This case follows a small designed protein, a minibinder of 82 residues, as it is changed one residue at a time against the regulatory protein RecX from Flavobacteriales. RecX proteins are best known as regulators of the recombinase RecA. The structures and the changes in binding described here are all computed; none has been measured.

Target, RecX (possibly one domain of it): MDNQNILIKIQRYCAYQERCTAEVVTKLKKLGALESDINKLINDLKNSSFLDEERYAISFAESKFHQKKWGLKKISSHLFQKGIAKEVIEKAISSISSEEISVALSLLYEKKWMSLSNETDPFKRKQKTLRYLLSKGYSYDEISIYFD

Starting design: SLSEYIAEAEGEITVAIRHGGKKRYFKAPNKELAEARLKAVIEEHEDENIRKAARELLERLRRGEPGSDPEKAYEIYYKARQ

This is the structural model for those sequences.
Amino acid sequence: MDNQNILIKIQRYCAYQERCTAEVVTKLKKLGALESDINKLINDLKNSSFLDEERYAISFAESKFHQKKWGLKKISSHLFQKGIAKEVIEKAISSISSEEISVALSLLYEKKWMSLSNETDPFKRKQKTLRYLLSKGYSYDEISIYFD
Amino acid sequence: SLSEYIAEAEGEITVAIRHGGKKRYFKAPNKELAEARLKAVIEEHEDENIRKAARELLERLRRGEPGSDPEKAYEIYYKARQ
Repeated sequence: MDNQNILIKIQRYCAYQERCTAEVVTKLKKLGALESDINKLINDLKNSSFLDEERYAISFAESKFHQKKWGLKKISSHLFQKGIAKEVIEKAISSISSEEISVALSLLYEKKWMSLSNETDPFKRKQKTLRYLLSKGYSYDEISIYFD
Repeated sequence: SLSEYIAEAEGEITVAIRHGGKKRYFKAPNKELAEARLKAVIEEHEDENIRKAARELLERLRRGEPGSDPEKAYEIYYKARQ
């Protein structure tokens, strides 16, 4: 498969949804791209804006926060695993305000607390609720308002 | 219900389409990428109404008729009405 045909197919792949570089490299290999050509193809995609790791990271962060209520620690960890640079991760999560985080936490706390109606020990119920918030990626500092 | 919106502000194009539980949202830094993404939705999305909305938004973009309020697109996708 020649590079022009590969370029058309990878552009379509990137157009369907935001992609990180690691995803695009994997797809290029599946399309039969030569290892020696991958860096050039990545650079071409970045120069044409079909691939943009900052745009990917912002889209990922906004989606996970608003759709799944993930805290910033969980979002950052997943972006790091995708090979996104630390400064790009920090920029992406900075768009989520402390006020938005506080609202999301309040809603998650109340929903999780109410779901634990079978736990009659209020100390255990609170600890299970807080453990859930930690598992969603909220920091110890962010949940500190719920301590004793 | 079907909601769709396209905005252009400072060269950035923002698209949102929502039909029931199915939806699309993206930002594109230029018209070329925005058209490519709308074409991909038209060709590949499973929901006929989302494909129809993407066709309408593509034609609006080509005619130079997007709205100017990217926050409206954001609200359609992320802040669906109760």

The binder meets RecX through its third strand, its first helix and its third helix. The target's side of the site is mostly helical: R12, A15 and Y16 on one stretch, and R55, S59, E62, S63, H66 and Q67 on another. Loop residues Q17, E18, S49 and F50 complete it.

In the starting model, strand residues K23 and R24 of the binder hydrogen-bond to target Q67 and Y16, and R24 also lies against Y16. Along the first helix, binder L33 and A36 rest on target F50, while A40 sits against A15 and Y16. Binder R37 forms a salt bridge with target E18, hydrogen-bonds to the backbone of A15, and has another positive charge, target R55, close by. Binder E43 and E44 both pair with target R12. On the third helix, binder Y74 hydrogen-bonds to H66 and lies against it, and Y78 covers E62 and H66.

Each trial makes one mutation in the reference, the best-ranked design so far. A mutation predicted to improve binding is carried forward; any other is dropped.

### Trial 1: L33A

The starting design is the first reference. L33, on the binder's first helix, rests against target F50, a greasy aromatic residue in a loop. The mutation cuts this side chain down to a single methyl group.

The result is a large predicted loss, and the reference stays as it is. The model no longer finds a placement it can trust, so no new contacts can be read for A33. A likely reason is that alanine offers too little hydrophobic surface to F50.

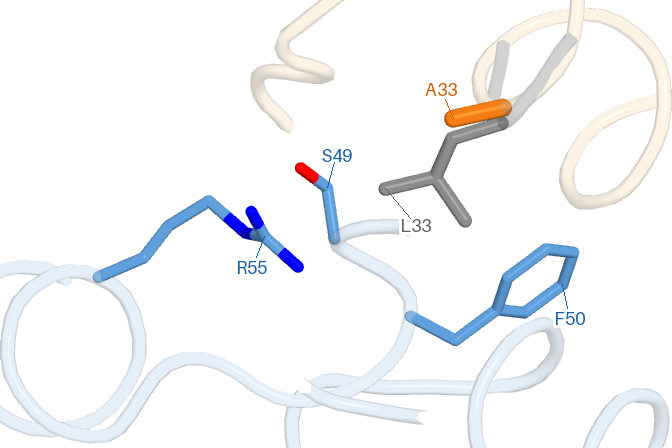
L33A, with the old side chain in gray, the new one in orange and target residues S49, F50 and R55 in blue; the variant is laid onto the earlier design's pose. Here and below, any dashes link polar atoms that lie close in one sampled model; a bond that most other predictions lack is treated as absent in the text.

### Trial 2: Y74L

Y74 is on the binder's third helix, where it both hydrogen-bonds to target H66 and lies against it. Leucine keeps a hydrophobic side chain but has neither the ring nor the hydroxyl.

Predicted binding is stronger, and L74 is carried forward. Yet L74 makes no lasting contact with the target. The one new contact is elsewhere, where binder L33 now also touches S49. The contacts do not explain why giving up the tyrosine's interactions should help.

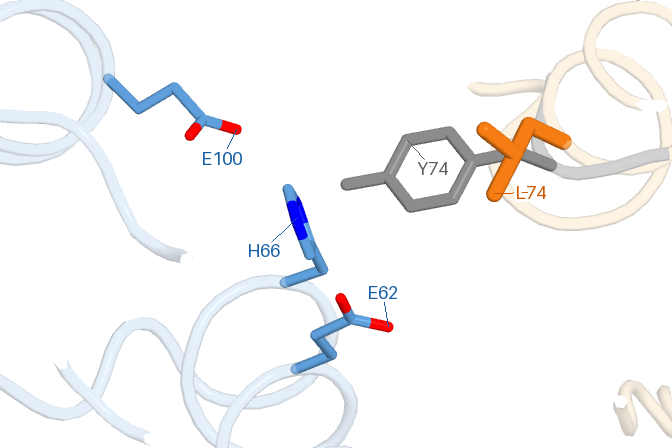
Y74L on the binder's third helix, shown with target residues E62, H66 and E100.

### Trial 3: Y77K

The reference now carries L74. Its Y77, also on the third helix, only grazes target Q67. The mutation replaces an aromatic side chain with a long, positively charged one.

Binding is predicted to be weaker, and Y77 stays. K77 comes near target E62, but only lightly. Opposite charges might have been expected to help here, but so slight a contact suggests that the lysine gains little from E62. What the tyrosine was contributing is not clear from its own faint contact.

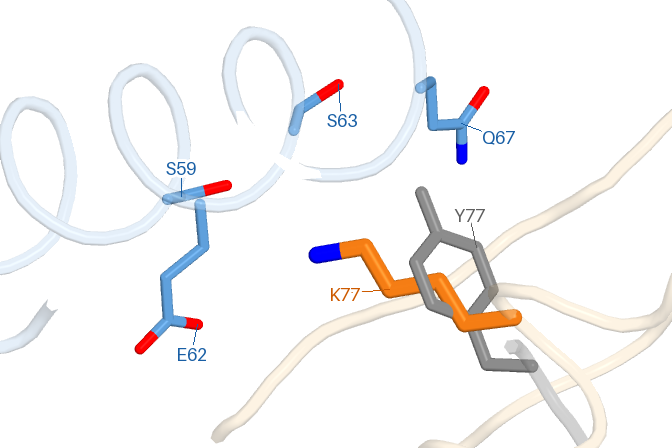
Y77K, shown with target residues S59, E62, S63 and Q67.

### Trial 4: R37Q

R37 is in the middle of the binder's first helix. It forms a salt bridge with target E18, hydrogen-bonds to the backbone of A15 and touches both residues. It also sits close to target R55, which has the same charge. Glutamine is shorter and polar but uncharged.

This brings a predicted gain, and Q37 joins L74 in the reference. On paper the mutation gives up a good deal, since Q37 keeps only its contact with A15. One possible reason for the gain is that removing a positive charge near R55 is worth more than the lost salt bridge.

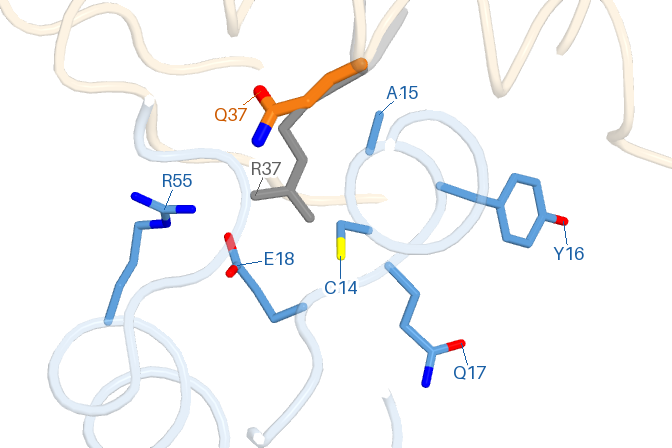
R37Q, shown with target residues C14, A15, Y16, Q17, E18 and R55.

### Trial 5: R81L

R81 is in the loop at the binder's C-terminal end and makes no lasting contact with the target. The mutation swaps a charged side chain for a hydrophobic one.

Predicted binding is essentially unchanged, and R81 is kept. L81 makes no lasting contact either. The plainest reading is that this position lies outside the interface, so its chemistry matters little to binding.

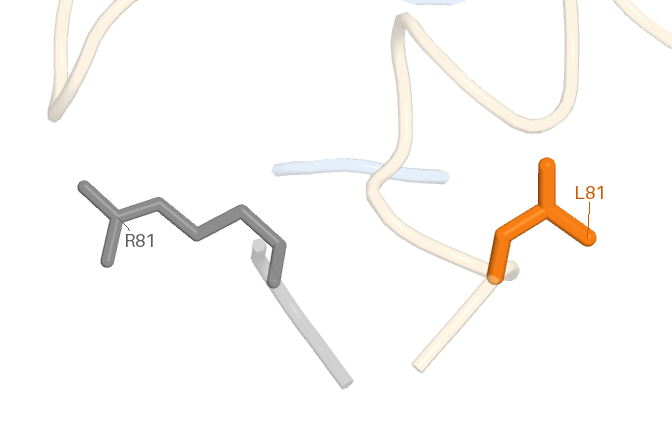
R81L, with the old binder laid onto the new pose; no target residue is close enough to be drawn.

### Trial 6: Q37L

This trial returns to position 37, where the reference has glutamine resting against target A15. Leucine is similar in size but has no polar group.

The predicted loss is large, and Q37 stays. With L37 the model gives no dependable placement, so its contacts cannot be described. Because the two side chains are close in size, the loss of polarity is the likelier cause, in a spot that also lies near the charged residues E18 and R55.

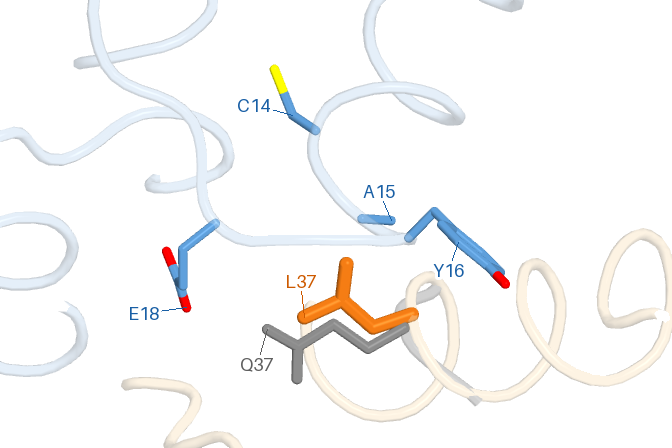
Q37L, laid onto the earlier design's pose, with target residues C14, A15, Y16 and E18.

### Trial 7: A40Y

A40 is one turn further along the first helix. In the reference this small residue nestles against target R12, A15 and Y16. Tyrosine puts a large aromatic ring in its place.

Predicted binding is much weaker, and A40 is kept. Y40 still meets Y16, but the whole binder shifts. N30 gains a hydrogen bond to the backbone of S48, and E32 reaches F50. In exchange, R24 and E44 lose their contact with Y16, and L33 loses S49. The ring is probably too bulky for a space that alanine fills.

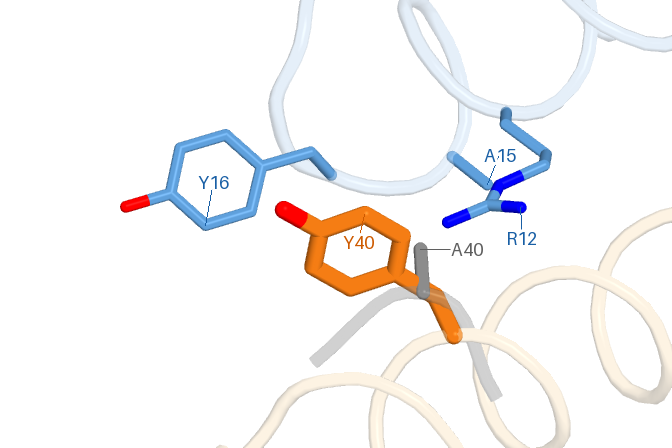
A40Y, shown with target residues R12, A15 and Y16.

### Trial 8: Q37A

Position 37 is tested again, this time with alanine. In the reference, Q37 lies against target A15. The mutation removes both the length and the polar end of the side chain.

Again there is a large predicted loss, and glutamine remains. A37 has only a faint contact with A15. Taken with Q37L, this suggests that removing the arginine's charge is not enough by itself; a polar side chain also seems to be needed here.

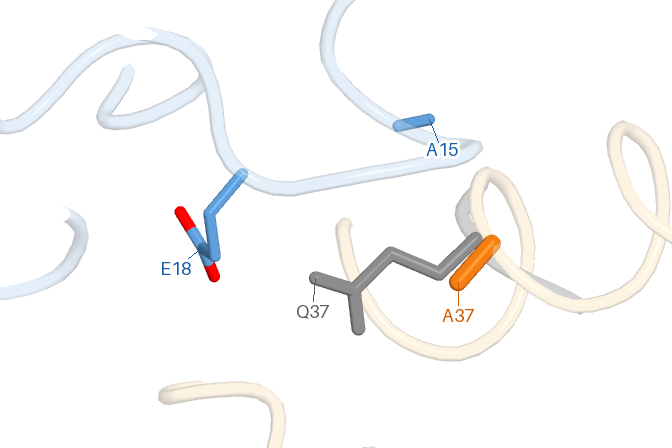
Q37A, shown with target residues A15 and E18.

### Trial 9: E43Y

E43, on the binder's first helix, forms a salt bridge with target R12. Tyrosine is larger and aromatic, and it has no negative charge to offer the arginine.

The mutation is predicted to weaken binding greatly, so E43 is retained. The model does not settle on a reliable placement, and nothing can be said about what Y43 touches. The likely cause is the loss of the negative charge facing R12.

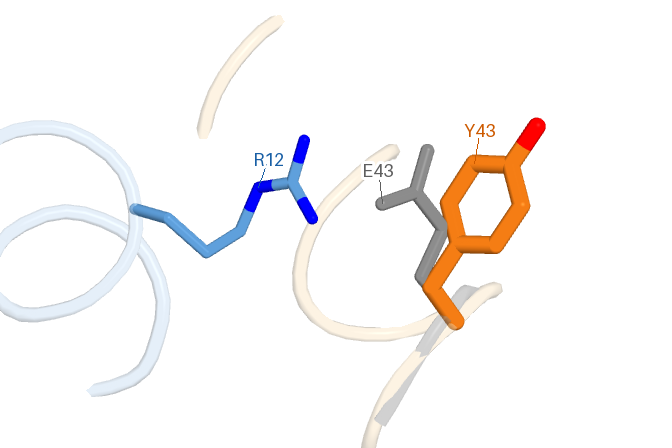
E43Y, laid onto the earlier design's pose, with target residue R12.

### Trial 10: L33Q

In the current reference L33 touches both S49 and F50 of the target. Glutamine is about as long as leucine but ends in a polar group.

Here too the predicted loss is large, and the reference does not change. No trustworthy placement emerges for Q33. Since size is roughly preserved, the result points to polarity as the problem: a polar side chain is probably a poor partner for F50.

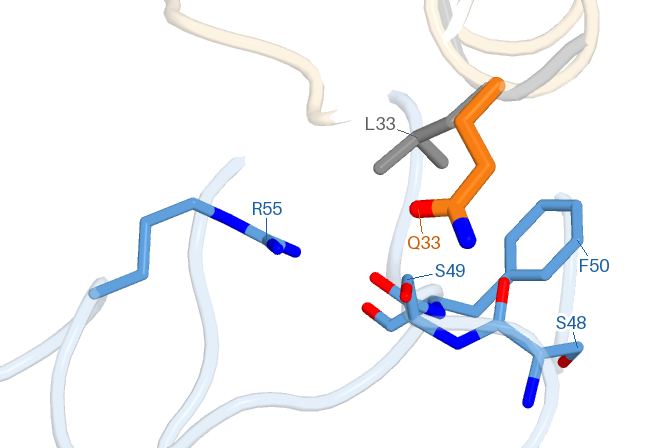
L33Q, laid onto the earlier design's pose, with target residues S48, S49, F50 and R55.

### Trial 11: L74F

Position 74 holds the leucine introduced in trial 2, which has no lasting contact with the target. Phenylalanine restores an aromatic ring, without the hydroxyl of the original tyrosine.

Predicted binding improves, so F74 replaces L74 in the reference, alongside Q37. F74 now lies against target H66. Nearby, binder Y78 gains contact with S63 and a hydrogen bond to its backbone. A flat aromatic ring probably suits the ring of H66 better than leucine does.

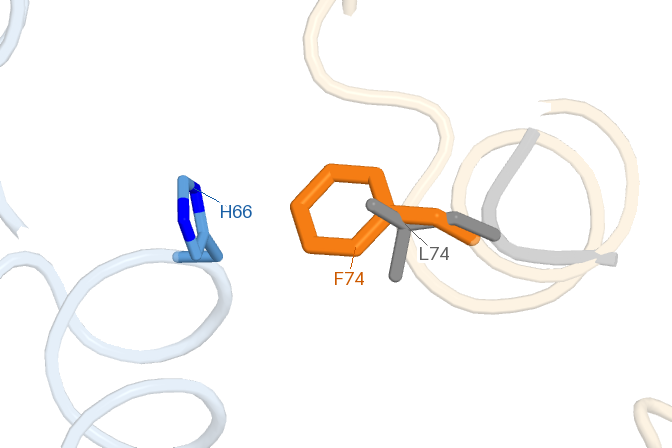
L74F, shown with target residue H66.

### Trial 12: F26M

F26 is on the binder's third strand and only brushes target A15 and Y16. Methionine is also hydrophobic, but flexible and without a ring.

The prediction shows no real difference, and F26 is kept. M26 has no lasting contact with the target, while binder Y77 picks up a hydrogen bond to Q67. The faint contact of F26 seems to contribute little to binding.

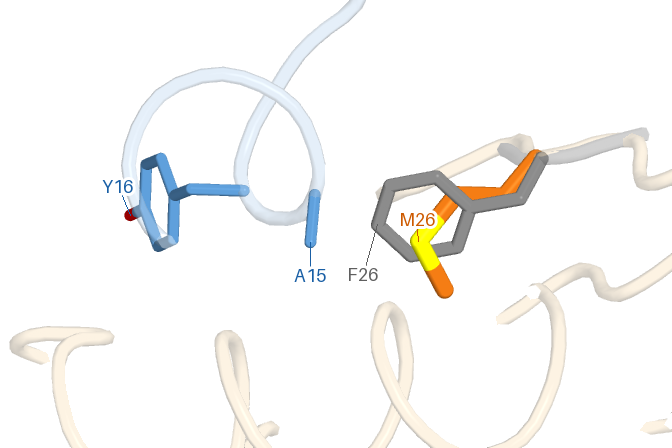
F26M, shown with target residues A15 and Y16.

### Trial 13: A40M

A40 lies against target A15 and Y16 in the current reference. Methionine is longer than alanine and more flexible than the tyrosine tried before.

Binding is predicted to be far weaker, and alanine stays. The model offers no placement firm enough to read contacts from. As with tyrosine, the added bulk is the probable cause, and flexibility does not appear to rescue it.

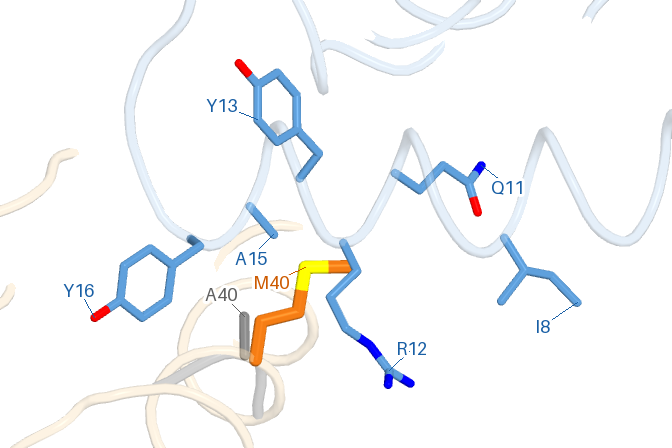
A40M, laid onto the earlier design's pose, with target residues I8, Q11, R12, Y13, A15 and Y16.

### Trial 14: Y78N

Y78 is a broad contact on the binder's third helix. It touches target E62, S63, H66 and Q67, and hydrogen-bonds to the backbone of S63. Asparagine is polar but much smaller, and has no ring.

The outcome is a plain predicted loss, and Y78 remains. N78 only skims H66, and binder K23 loses its hydrogen bond to Q67. Asparagine is probably too small to cover the surface that the tyrosine covers.

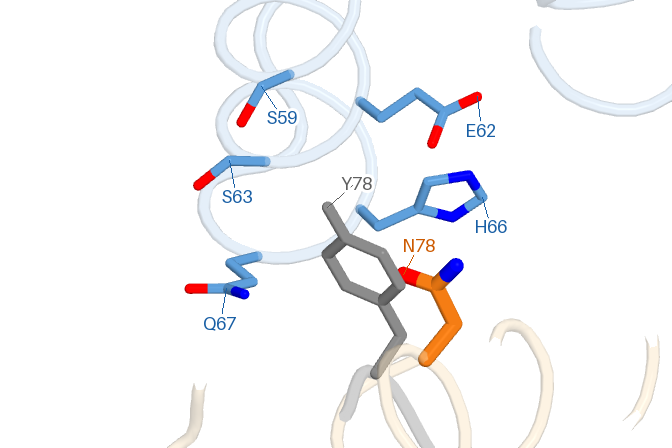
Y78N, shown with target residues S59, E62, S63, H66 and Q67.

### Trial 15: A40I

Position 40 is tested once more. The reference's alanine lies against target A15 and Y16; isoleucine is hydrophobic too, but bulkier and branched.

There is another large predicted loss, and A40 is kept. I40 actually touches more of the target, reaching R12 as well as A15 and Y16, but the binder shifts. N30 gains a hydrogen bond to the backbone of S48, E32 meets F50, and L33 trades S49 for A15. K23 loses its hydrogen bond to Q67, and R24 its contact with Y16. Bulk again seems to be the trouble: the extra local contact comes with a displaced binder.

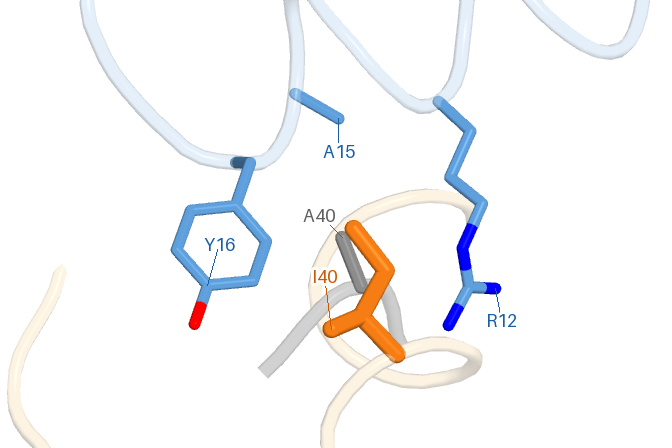
A40I, shown with target residues R12, A15 and Y16.

### Trial 16: E43Y

This is the mutation of trial 9, now made in a reference that carries F74 as well as Q37. E43 still forms its salt bridge with target R12.

The predicted loss is large once more, and E43 stays. As before, no dependable placement is found. The new phenylalanine does not compensate, which fits the inference that R12 needs a negative charge opposite it.

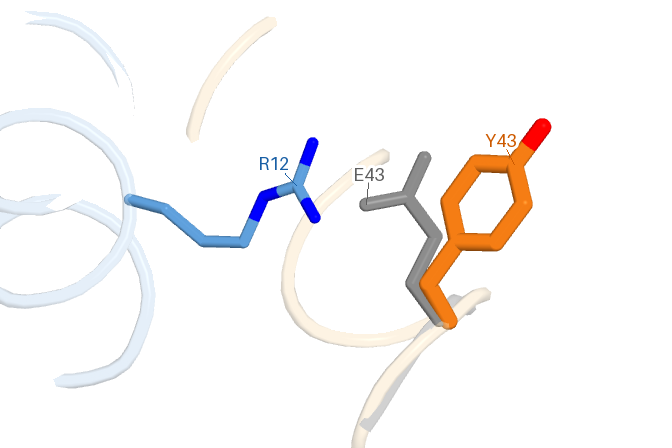
E43Y in the newer reference, laid onto the earlier design's pose, with target residue R12.

### Trial 17: L33V

L33 touches target S49 and F50. Valine is the mildest change tried at this position: still hydrophobic, but shorter.

Predicted binding is weaker, though the drop is smaller than with alanine or glutamine, and leucine is kept. V33 holds on to S49 but loses F50. The shorter side chain probably cannot cover the phenylalanine as leucine does.

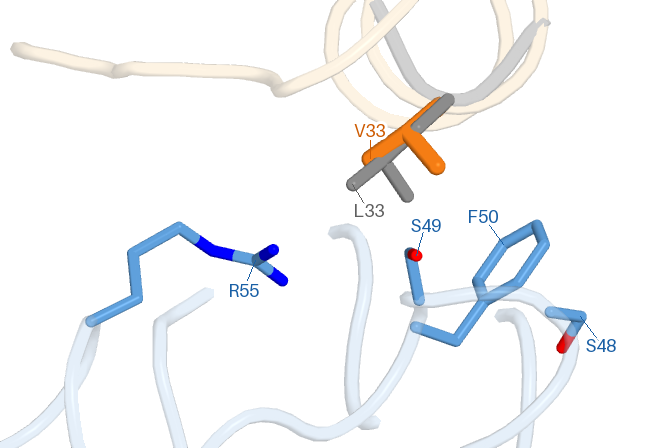
L33V, shown with target residues S48, S49, F50 and R55.

### Trial 18: R24V

R24, on the binder's third strand, hydrogen-bonds to the backbone of target Y16 and lies against its side chain. Valine is short and hydrophobic, and its side chain cannot form hydrogen bonds.

A large predicted loss follows, and R24 is retained. The model finds no reliable placement for the variant. Losing both the hydrogen bond and the arginine's reach is a likely explanation.

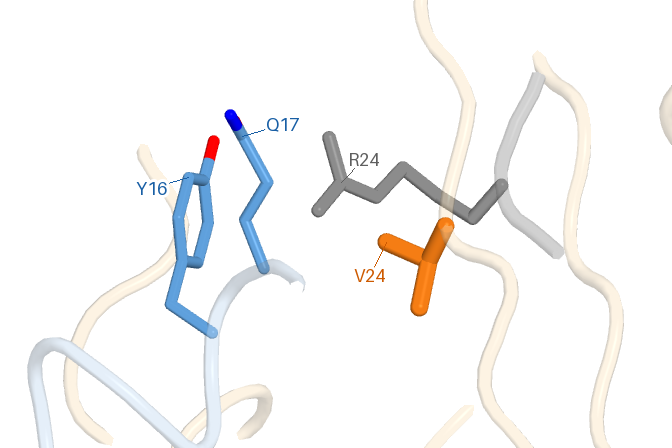
R24V, shown with target residues Y16 and Q17.

### The final design

The best design is the reference set in trial 11. It differs from the start at two positions, with Q37 in place of arginine and F74 in place of tyrosine, and its predicted gain over the start is large.

Final design: SLSEYIAEAEGEITVAIRHGGKKRYFKAPNKELAEAQLKAVIEEHEDENIRKAARELLERLRRGEPGSDPEKAFEIYYKARQ

Its modelled interface is confident. It keeps the main contacts of the strand and first helix, adds a salt bridge between binder K27 and target E62, and has F74 and Y78 side by side on the H66 face.

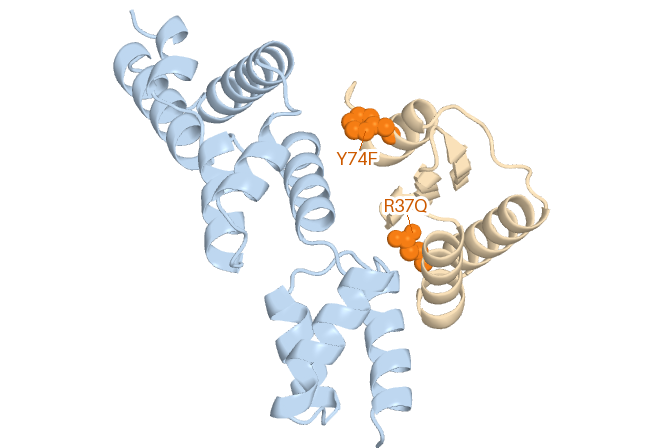
The whole final complex, with the target in pale blue, the binder in pale orange and the side chains that differ from the start as orange spheres.

### What this target wants from a binder

The predictions favor a binder that treats this RecX surface as several small sites with different needs. Facing S49 and F50, position 33 calls for a full-sized hydrophobic side chain: leucine is preferred to valine, and alanine and glutamine fare much worse. Facing A15 and Y16, position 40 should stay small, since tyrosine, methionine and isoleucine all bring large predicted losses. More contact at one residue is no benefit if the binder has to move to make room for it.

Position 37, near A15, E18 and R55, favors a polar, uncharged side chain. Glutamine is preferred to arginine, and also to leucine and alanine. Position 43 should keep its negative charge opposite R12, at least in preference to tyrosine. Position 24 should keep an arginine that can reach Y16 and its backbone; valine is the only alternative tried.

Around H66, the predictions favor aromatic side chains at 74 and 78. At 74, leucine ranks above tyrosine and phenylalanine above leucine, but phenylalanine and tyrosine are never compared directly, and the first of those steps has no clear explanation. At 78, tyrosine is preferred to asparagine. Position 77 favors tyrosine over lysine, for reasons the contacts leave open.

Mutations at 26 and 81 change little, so those positions offer more freedom, at least for the substitutions tried. The main things to avoid are bulk at 40, polarity or lost size at 33, a hydrophobic residue at 37, and losing the charged residues that face R12 and Y16.